# Side-chain changes in a nanobody against a PepSY domain-containing protein

The target, a PepSY domain-containing protein, had the sequence: MRKIILLGLALASPLALAGPRCSEADKAQWQDPTKFQEQLKAQGYEIRKFKVTDGNCYEIYGFDKDRRKVEIYFDPVSGRAIKENIED

The starting nanobody had the sequence: EVQLLESGGGEVQPGGSLRLSCAASGSTSSSSTMSWYRQAPGKQREWVSTITSRGSTAYAESVKGRFTISRDNAKNTLYLQMSSLRAEDTAVYYCARSNVLMVLGERGYDYWGQGTLVTVKP

Residues are numbered sequentially along each chain, not by an antibody scheme. All structures, and the effect of every change, were inferred computationally rather than measured.

The target site combined a helical face (Phe36, Gln39, Leu40, Ala42 and Gln43), nearby Tyr45, the strand residues Ile72 and Phe74, and a loop from Val77 to Ala81. The starting binder engaged it mainly through CDR3, with support from CDR2 and framework Trp47. Each candidate was built on, and compared with, the best design so far, called the parent.

## Val100Glu

The Val100Glu mutant was predicted to bind the target less avidly than the parent. In CDR3, Val100 had packed against target Arg80. Although glutamate might seem a natural partner for arginine, the candidate could not be placed reliably, suggesting that nonpolar packing suited this position better than an opposite charge.

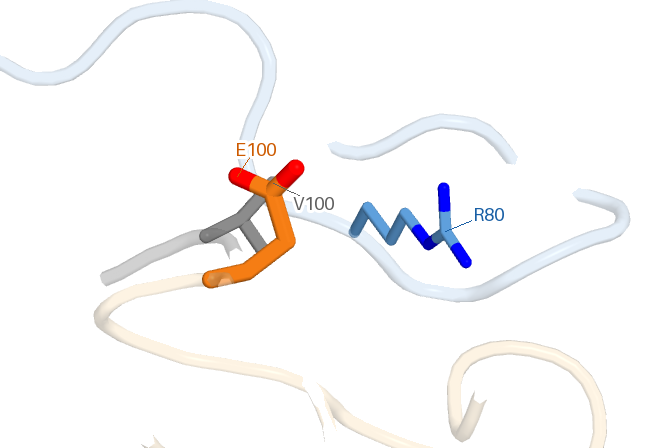
Val100Glu beside target Arg80, with the old side chain gray, the new one orange and target residues blue. In every panel, a dashed line is a polar contact in that particular model; the text goes by what most predictions agree on, which may be fewer bonds.

## Thr50Tyr

Thr50Tyr, applied to this binder, yielded a looser predicted complex. Thr50 in CDR2 had only grazed target Gln43, and with tyrosine no dependable binding mode emerged. There may have been too little room for an aromatic ring.

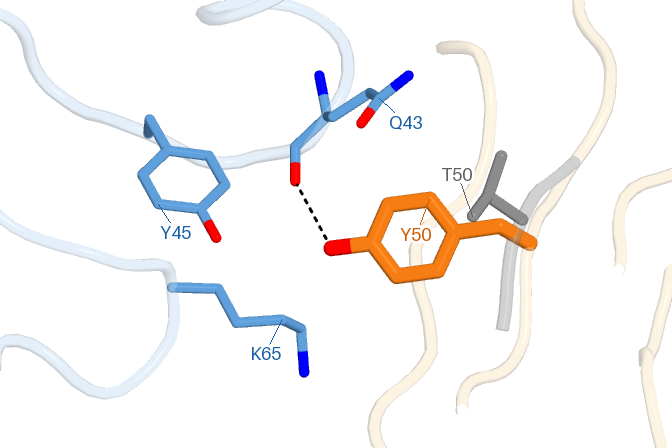
Thr50Tyr with target Gln43, Tyr45 and Lys65.

## Ser98Asp

When Ser98Asp was applied, modelled binding weakened. Ser98 in CDR3 had made only marginal contact with target Arg80, and the placement of the aspartate variant was uncertain. As at binder position 100, an acid near this arginine did not ensure a useful salt bridge.

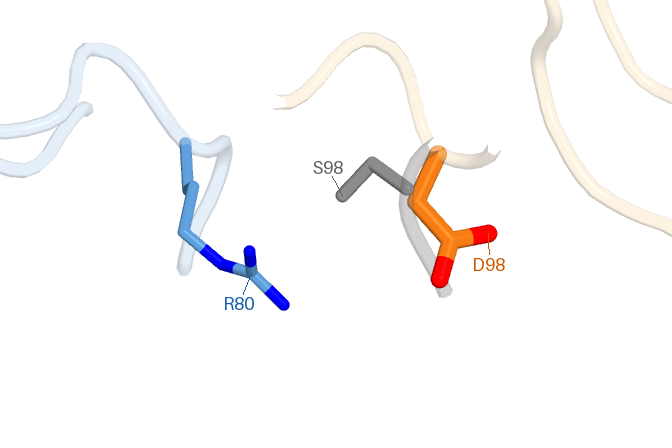
Ser98Asp laid onto the parent's pose, with target Arg80.

## Leu104Val

With Leu104Val, predicted affinity rose relative to the parent. Like leucine, valine at this CDR3 position packed against target Phe36, Gln39, Leu40 and Phe74, and its backbone hydrogen-bonded to Gln31 and Gly79. It gave up packing against target Gln43, which gained a hydrogen bond with the backbone of binder Val103. The shorter side chain may have let the loop settle more comfortably, and the change was carried forward.

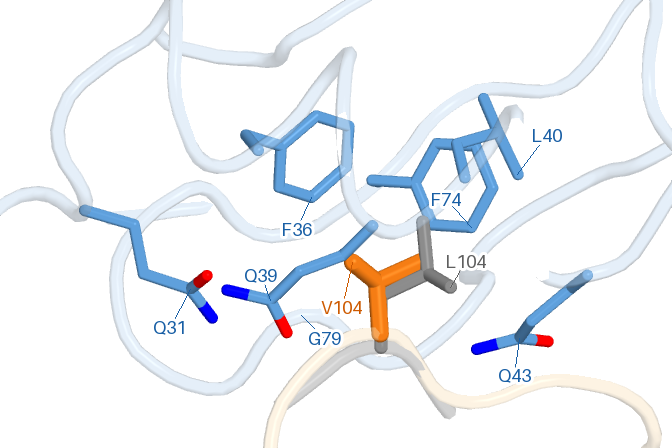
Leu104Val among target Gln31, Phe36, Gln39, Leu40, Gln43, Phe74 and Gly79.

## Arg107Asp

The charge reversal Arg107Asp in CDR3 weakened predicted binding. Arginine had lain against target Val77 and hydrogen-bonded to the backbone of Gln29, whereas aspartate merely brushed Val77 and Ser78. A short acid probably lacked both the reach and the hydrogen-bond donors for this role.

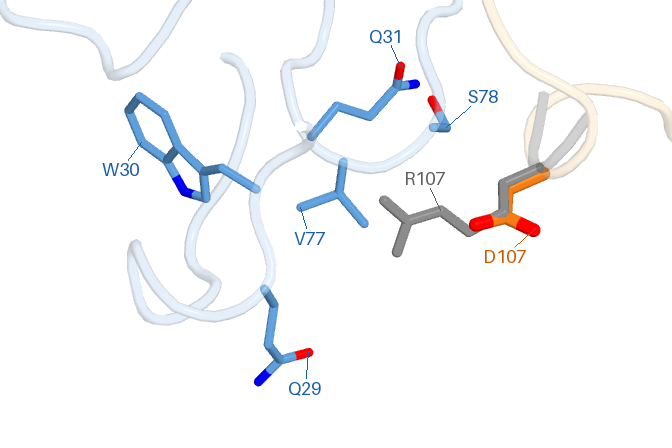
Arg107Asp with target Gln29, Val77 and Ser78.

## Gly105Pro

The Gly105Pro mutant was expected to bind far less avidly than the parent. The backbone of Gly105 in CDR3 had hydrogen-bonded to target Gln39, but proline left no trustworthy model of the complex. Proline lacks an amide hydrogen and restricts backbone angles, and either property could have disrupted a turn that relied on glycine.

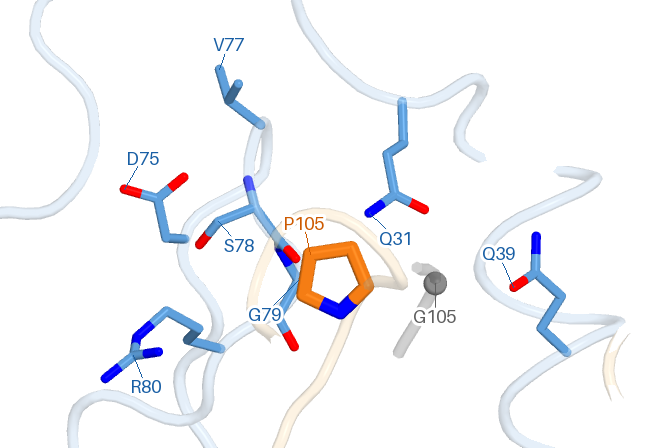
Gly105Pro laid onto the parent's pose, with target Gln31, Gln39, Ser78 and Gly79.

## Val100Trp

Val100Trp yielded a binder predicted to be about equivalent to the parent, and was not retained. Tryptophan kept the packing against target Arg80 and extended it to Ala81 and Ile82. However, a hydrogen bond that binder Ser98 made to Arg80 in the current parent disappeared. The position thus appeared to tolerate a large nonpolar group without profiting from it.

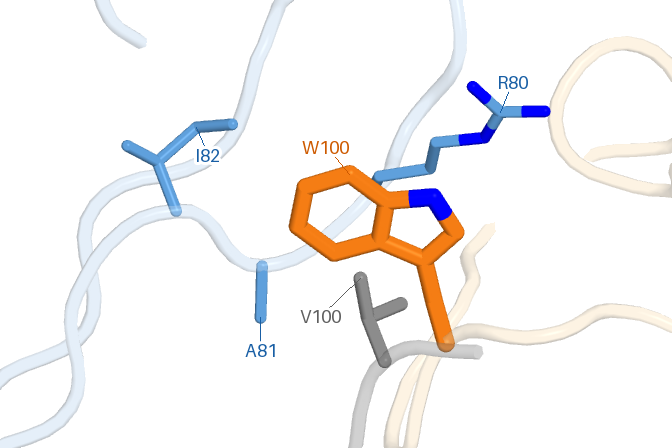
Val100Trp with target Arg80, Ala81 and Ile82.

## Met102Phe

When Met102Phe was introduced, computed binding weakened. Met102 in CDR3 had packed against target Tyr45 and Phe74 while pairing its backbone with that of Ala81. Phenylalanine preserved these interactions and added packing against target Leu40, Ile72 and Ala81. The contacts alone did not explain the decline, although the rigid ring may have fitted awkwardly.

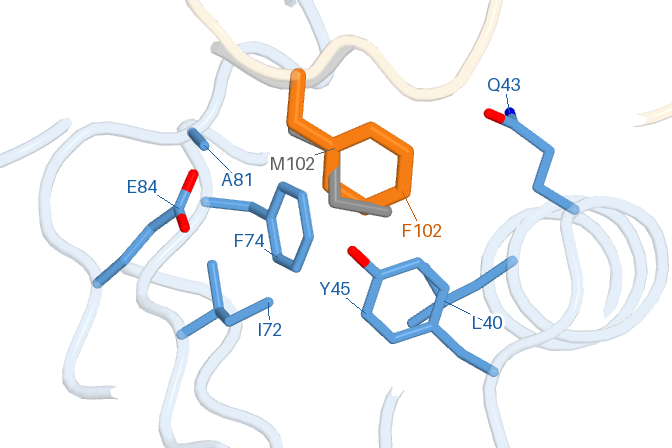
Met102Phe among target Leu40, Tyr45, Ile72, Phe74 and Ala81.

## Arg107Thr

For Arg107Thr, predicted affinity was lower than the parent's. Threonine hydrogen-bonded to the backbone of target Val77 but lost arginine's packing there and its bond to Gln29. Binder Ser98 also lost its bond to target Arg80. Since a neutral replacement fell short as the acidic one had, arginine's length probably mattered.

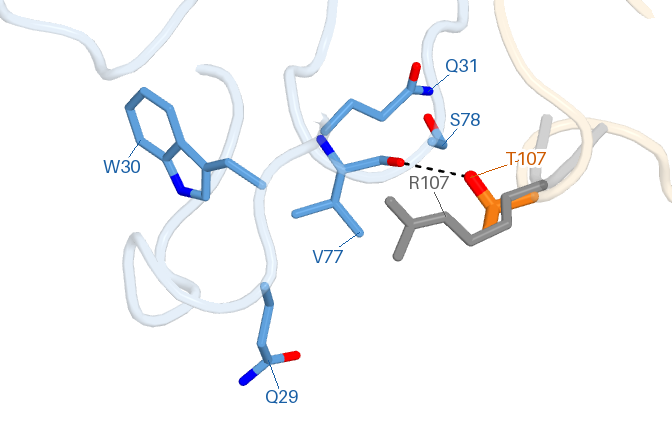
Arg107Thr with target Gln29, Val77 and Ser78.

## Met102Ile

The aliphatic substitution Met102Ile strengthened predicted binding and joined Leu104Val in the parent. Isoleucine retained methionine's contacts and added packing against target Ile72 and Ala81. Phenylalanine had reached those residues too, so the advantage probably lay in how a compact, branched side chain fitted this hydrophobic patch.

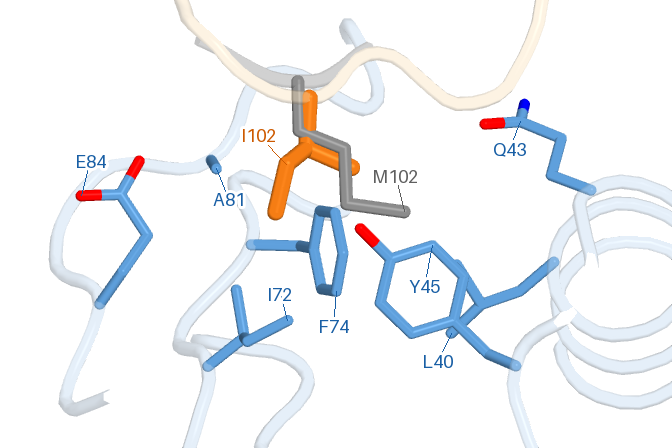
Met102Ile among target Tyr45, Ile72, Phe74 and Ala81.

## Val104Tyr

The Val104Tyr mutant was predicted to bind much less avidly than the parent. Valine had nestled among target Phe36, Gln39, Leu40 and Phe74, whereas tyrosine gave no convincing bound arrangement. A large ring tipped with a hydroxyl was presumably hard to accommodate in this mostly nonpolar pocket.

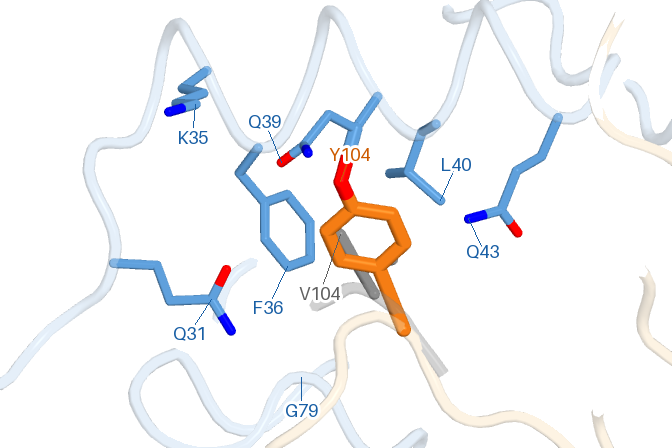
Val104Tyr with target Phe36, Gln39, Leu40 and Gln43.

## Val104Phe

Val104Phe, applied to the same parent, yielded a looser binder in the predictions. The ring kept valine's contacts and also reached target Gln43 and Tyr45. Binder Val103 gained packing against target Arg80 but lost its backbone bond to Gln43, and the bond from binder Ser98 to Arg80 was lost too. With the leucine and tyrosine results, this suggested that extra bulk here disturbed the seating of the loop.

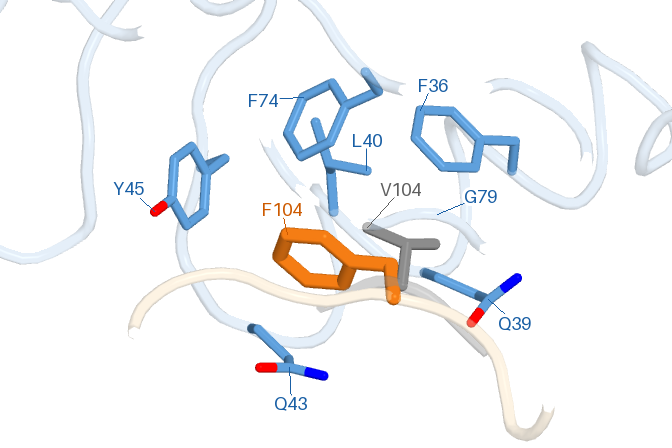
Val104Phe among target Phe36, Leu40, Gln43, Tyr45 and Phe74.

## Val103His

When Val103His was applied in CDR3, modelled binding weakened sharply. Histidine kept valine's backbone bond to target Gln43, added a hydrogen bond to the Ser78 backbone and packed against Arg80, while binder Leu101 met target Glu84. However, binder Ile102 lost its packing against target Ala81, and binder Val104 and Gly105 lost their backbone bonds to target Gln31 and Gln39, respectively. The larger side chain appeared to gain contacts by displacing its neighbours.

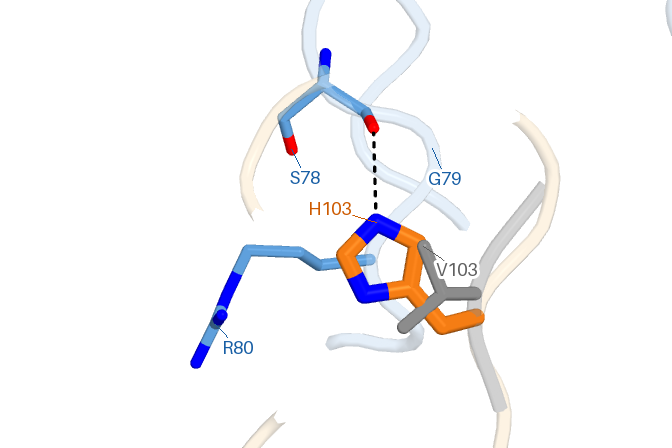
Val103His with target Ser78, Gly79 and Arg80.

## Gly108Ser

With Gly108Ser, computed affinity fell below the parent's. Serine preserved the backbone hydrogen bonds of this CDR3 glycine to target Ser78 and Arg80, and added packing against Gly79. Target Arg80 gained contact with binder Val103 but lost its bond to binder Ser98. These shifts gave no clear explanation, though even a small side chain may have strained the close approach of the backbones.

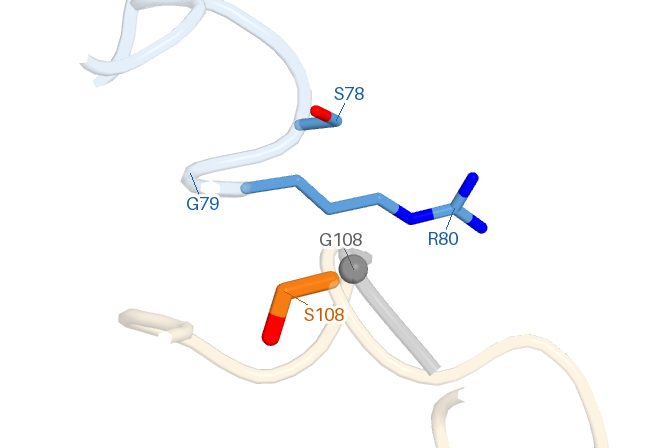
Gly108Ser with target Ser78, Gly79 and Arg80.

## Gly105Ala

The added methyl group of Gly105Ala weakened predicted binding. Alanine lost glycine's bond to target Gln39 and only skimmed the surface. Backbone bonds from binder Thr57, Val103 and Val104 to target Lys65, Gln43 and Gln31, respectively, also disappeared, while new bonds linked binder Ser56 to target Asp66 and binder Val104 to target Gln43. Like the proline result, this rearrangement implied that the loop's shape depended on glycine.

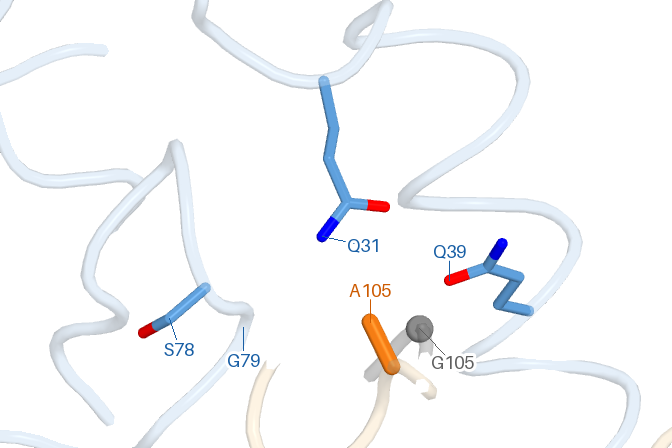
Gly105Ala with target Gln31, Gln39, Ser78 and Gly79.

## Gly108Tyr

The Gly108Tyr mutant was expected to bind far more weakly than the parent. Glycine had held its backbone against target Ser78 and Arg80, but the tyrosine variant could not be positioned with confidence. The heavier penalty than for serine was consistent with there being little space for a side chain.

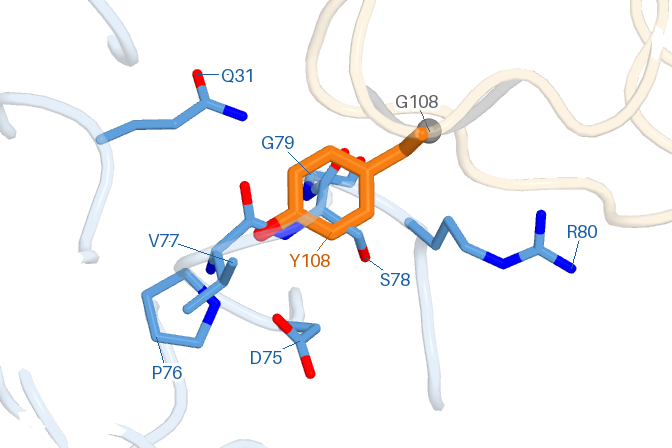
Gly108Tyr laid onto the parent's pose, with target Gln31 and Asp75 through Arg80.

## Val103Trp

Val103Trp yielded a much looser predicted binder. Valine had contacted target Gln43 through its backbone, and with tryptophan the bound geometry became unreliable. Together with histidine, this suggested that the position was limited in size even though valine's side chain did little packing.

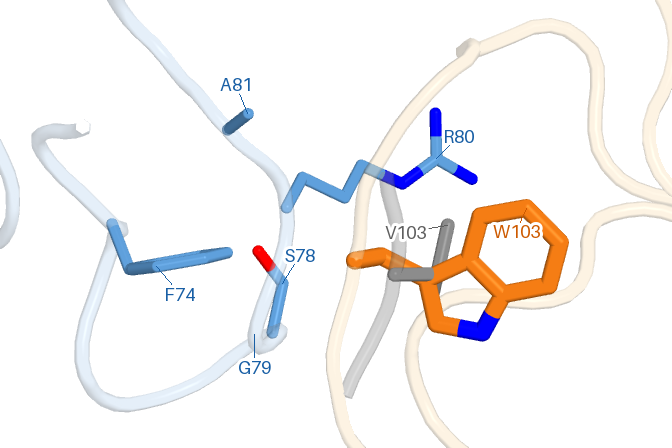
Val103Trp with target Phe74 and Ser78 through Ala81.

## Asn99Pro

When Asn99Pro was applied, predicted binding strengthened, and the change was kept. Asn99 in CDR3 had scarcely reached target Arg80, whereas proline packed against it. Binder Ser98 lost its hydrogen bond to that arginine, but binder Arg54 no longer lay close to the like-charged target Arg68. Better packing, reduced repulsion or a stiffer loop could each have contributed.

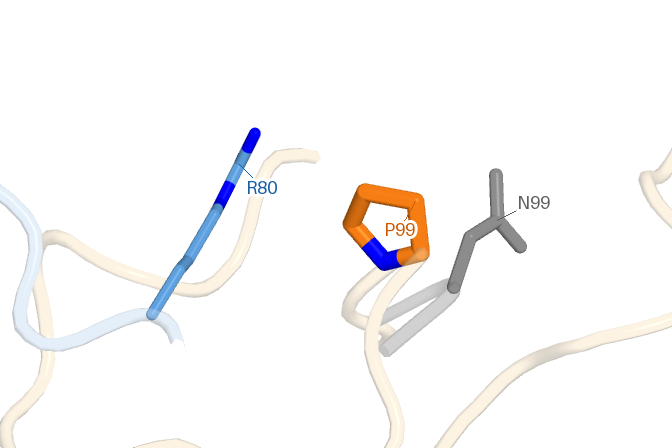
Asn99Pro beside target Arg80.

## The resulting design and the target's preferences

The best design combined Leu104Val, Met102Ile and Asn99Pro. Its interface was modelled with confidence, and it was predicted to bind far better than the starting nanobody.

Its sequence was: EVQLLESGGGEVQPGGSLRLSCAASGSTSSSSTMSWYRQAPGKQREWVSTITSRGSTAYAESVKGRFTISRDNAKNTLYLQMSSLRAEDTAVYYCARSPVLIVVGERGYDYWGQGTLVTVKP

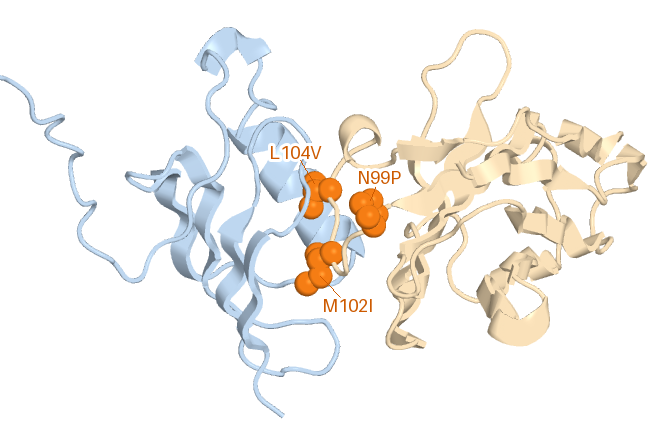
The final complex, with the target pale blue, the binder pale orange and the side chains changed by Asn99Pro, Met102Ile and Leu104Val as orange spheres.

The predictions favored a CDR3 that hydrogen-bonded its backbone to target Ser78, Gly79 and Ala81 while presenting compact, branched hydrophobic side chains. Isoleucine suited binder position 102, against target Tyr45, Ile72 and Phe74, and valine suited position 104, against target Phe36, Gln39, Leu40 and Phe74. Around this core, they favored proline at binder position 99 and a nonpolar residue at 100, both against target Arg80, together with valine at 103, glycine at 105 and 108, and a long arginine at 107 reaching target Gln29 and Val77. Binder Trp47 and Ala58 supported the interface at the target helix but were not varied.

The predictions disfavored acids at binder positions 98, 100 and 107, a short side chain at 107, aromatic rings at 50, 102, 103 and 104, and replacement of either glycine. Additional contacts were a poor guide on their own, and the preferred side chains were those that appeared to fit while leaving the loop's backbone seated against the target.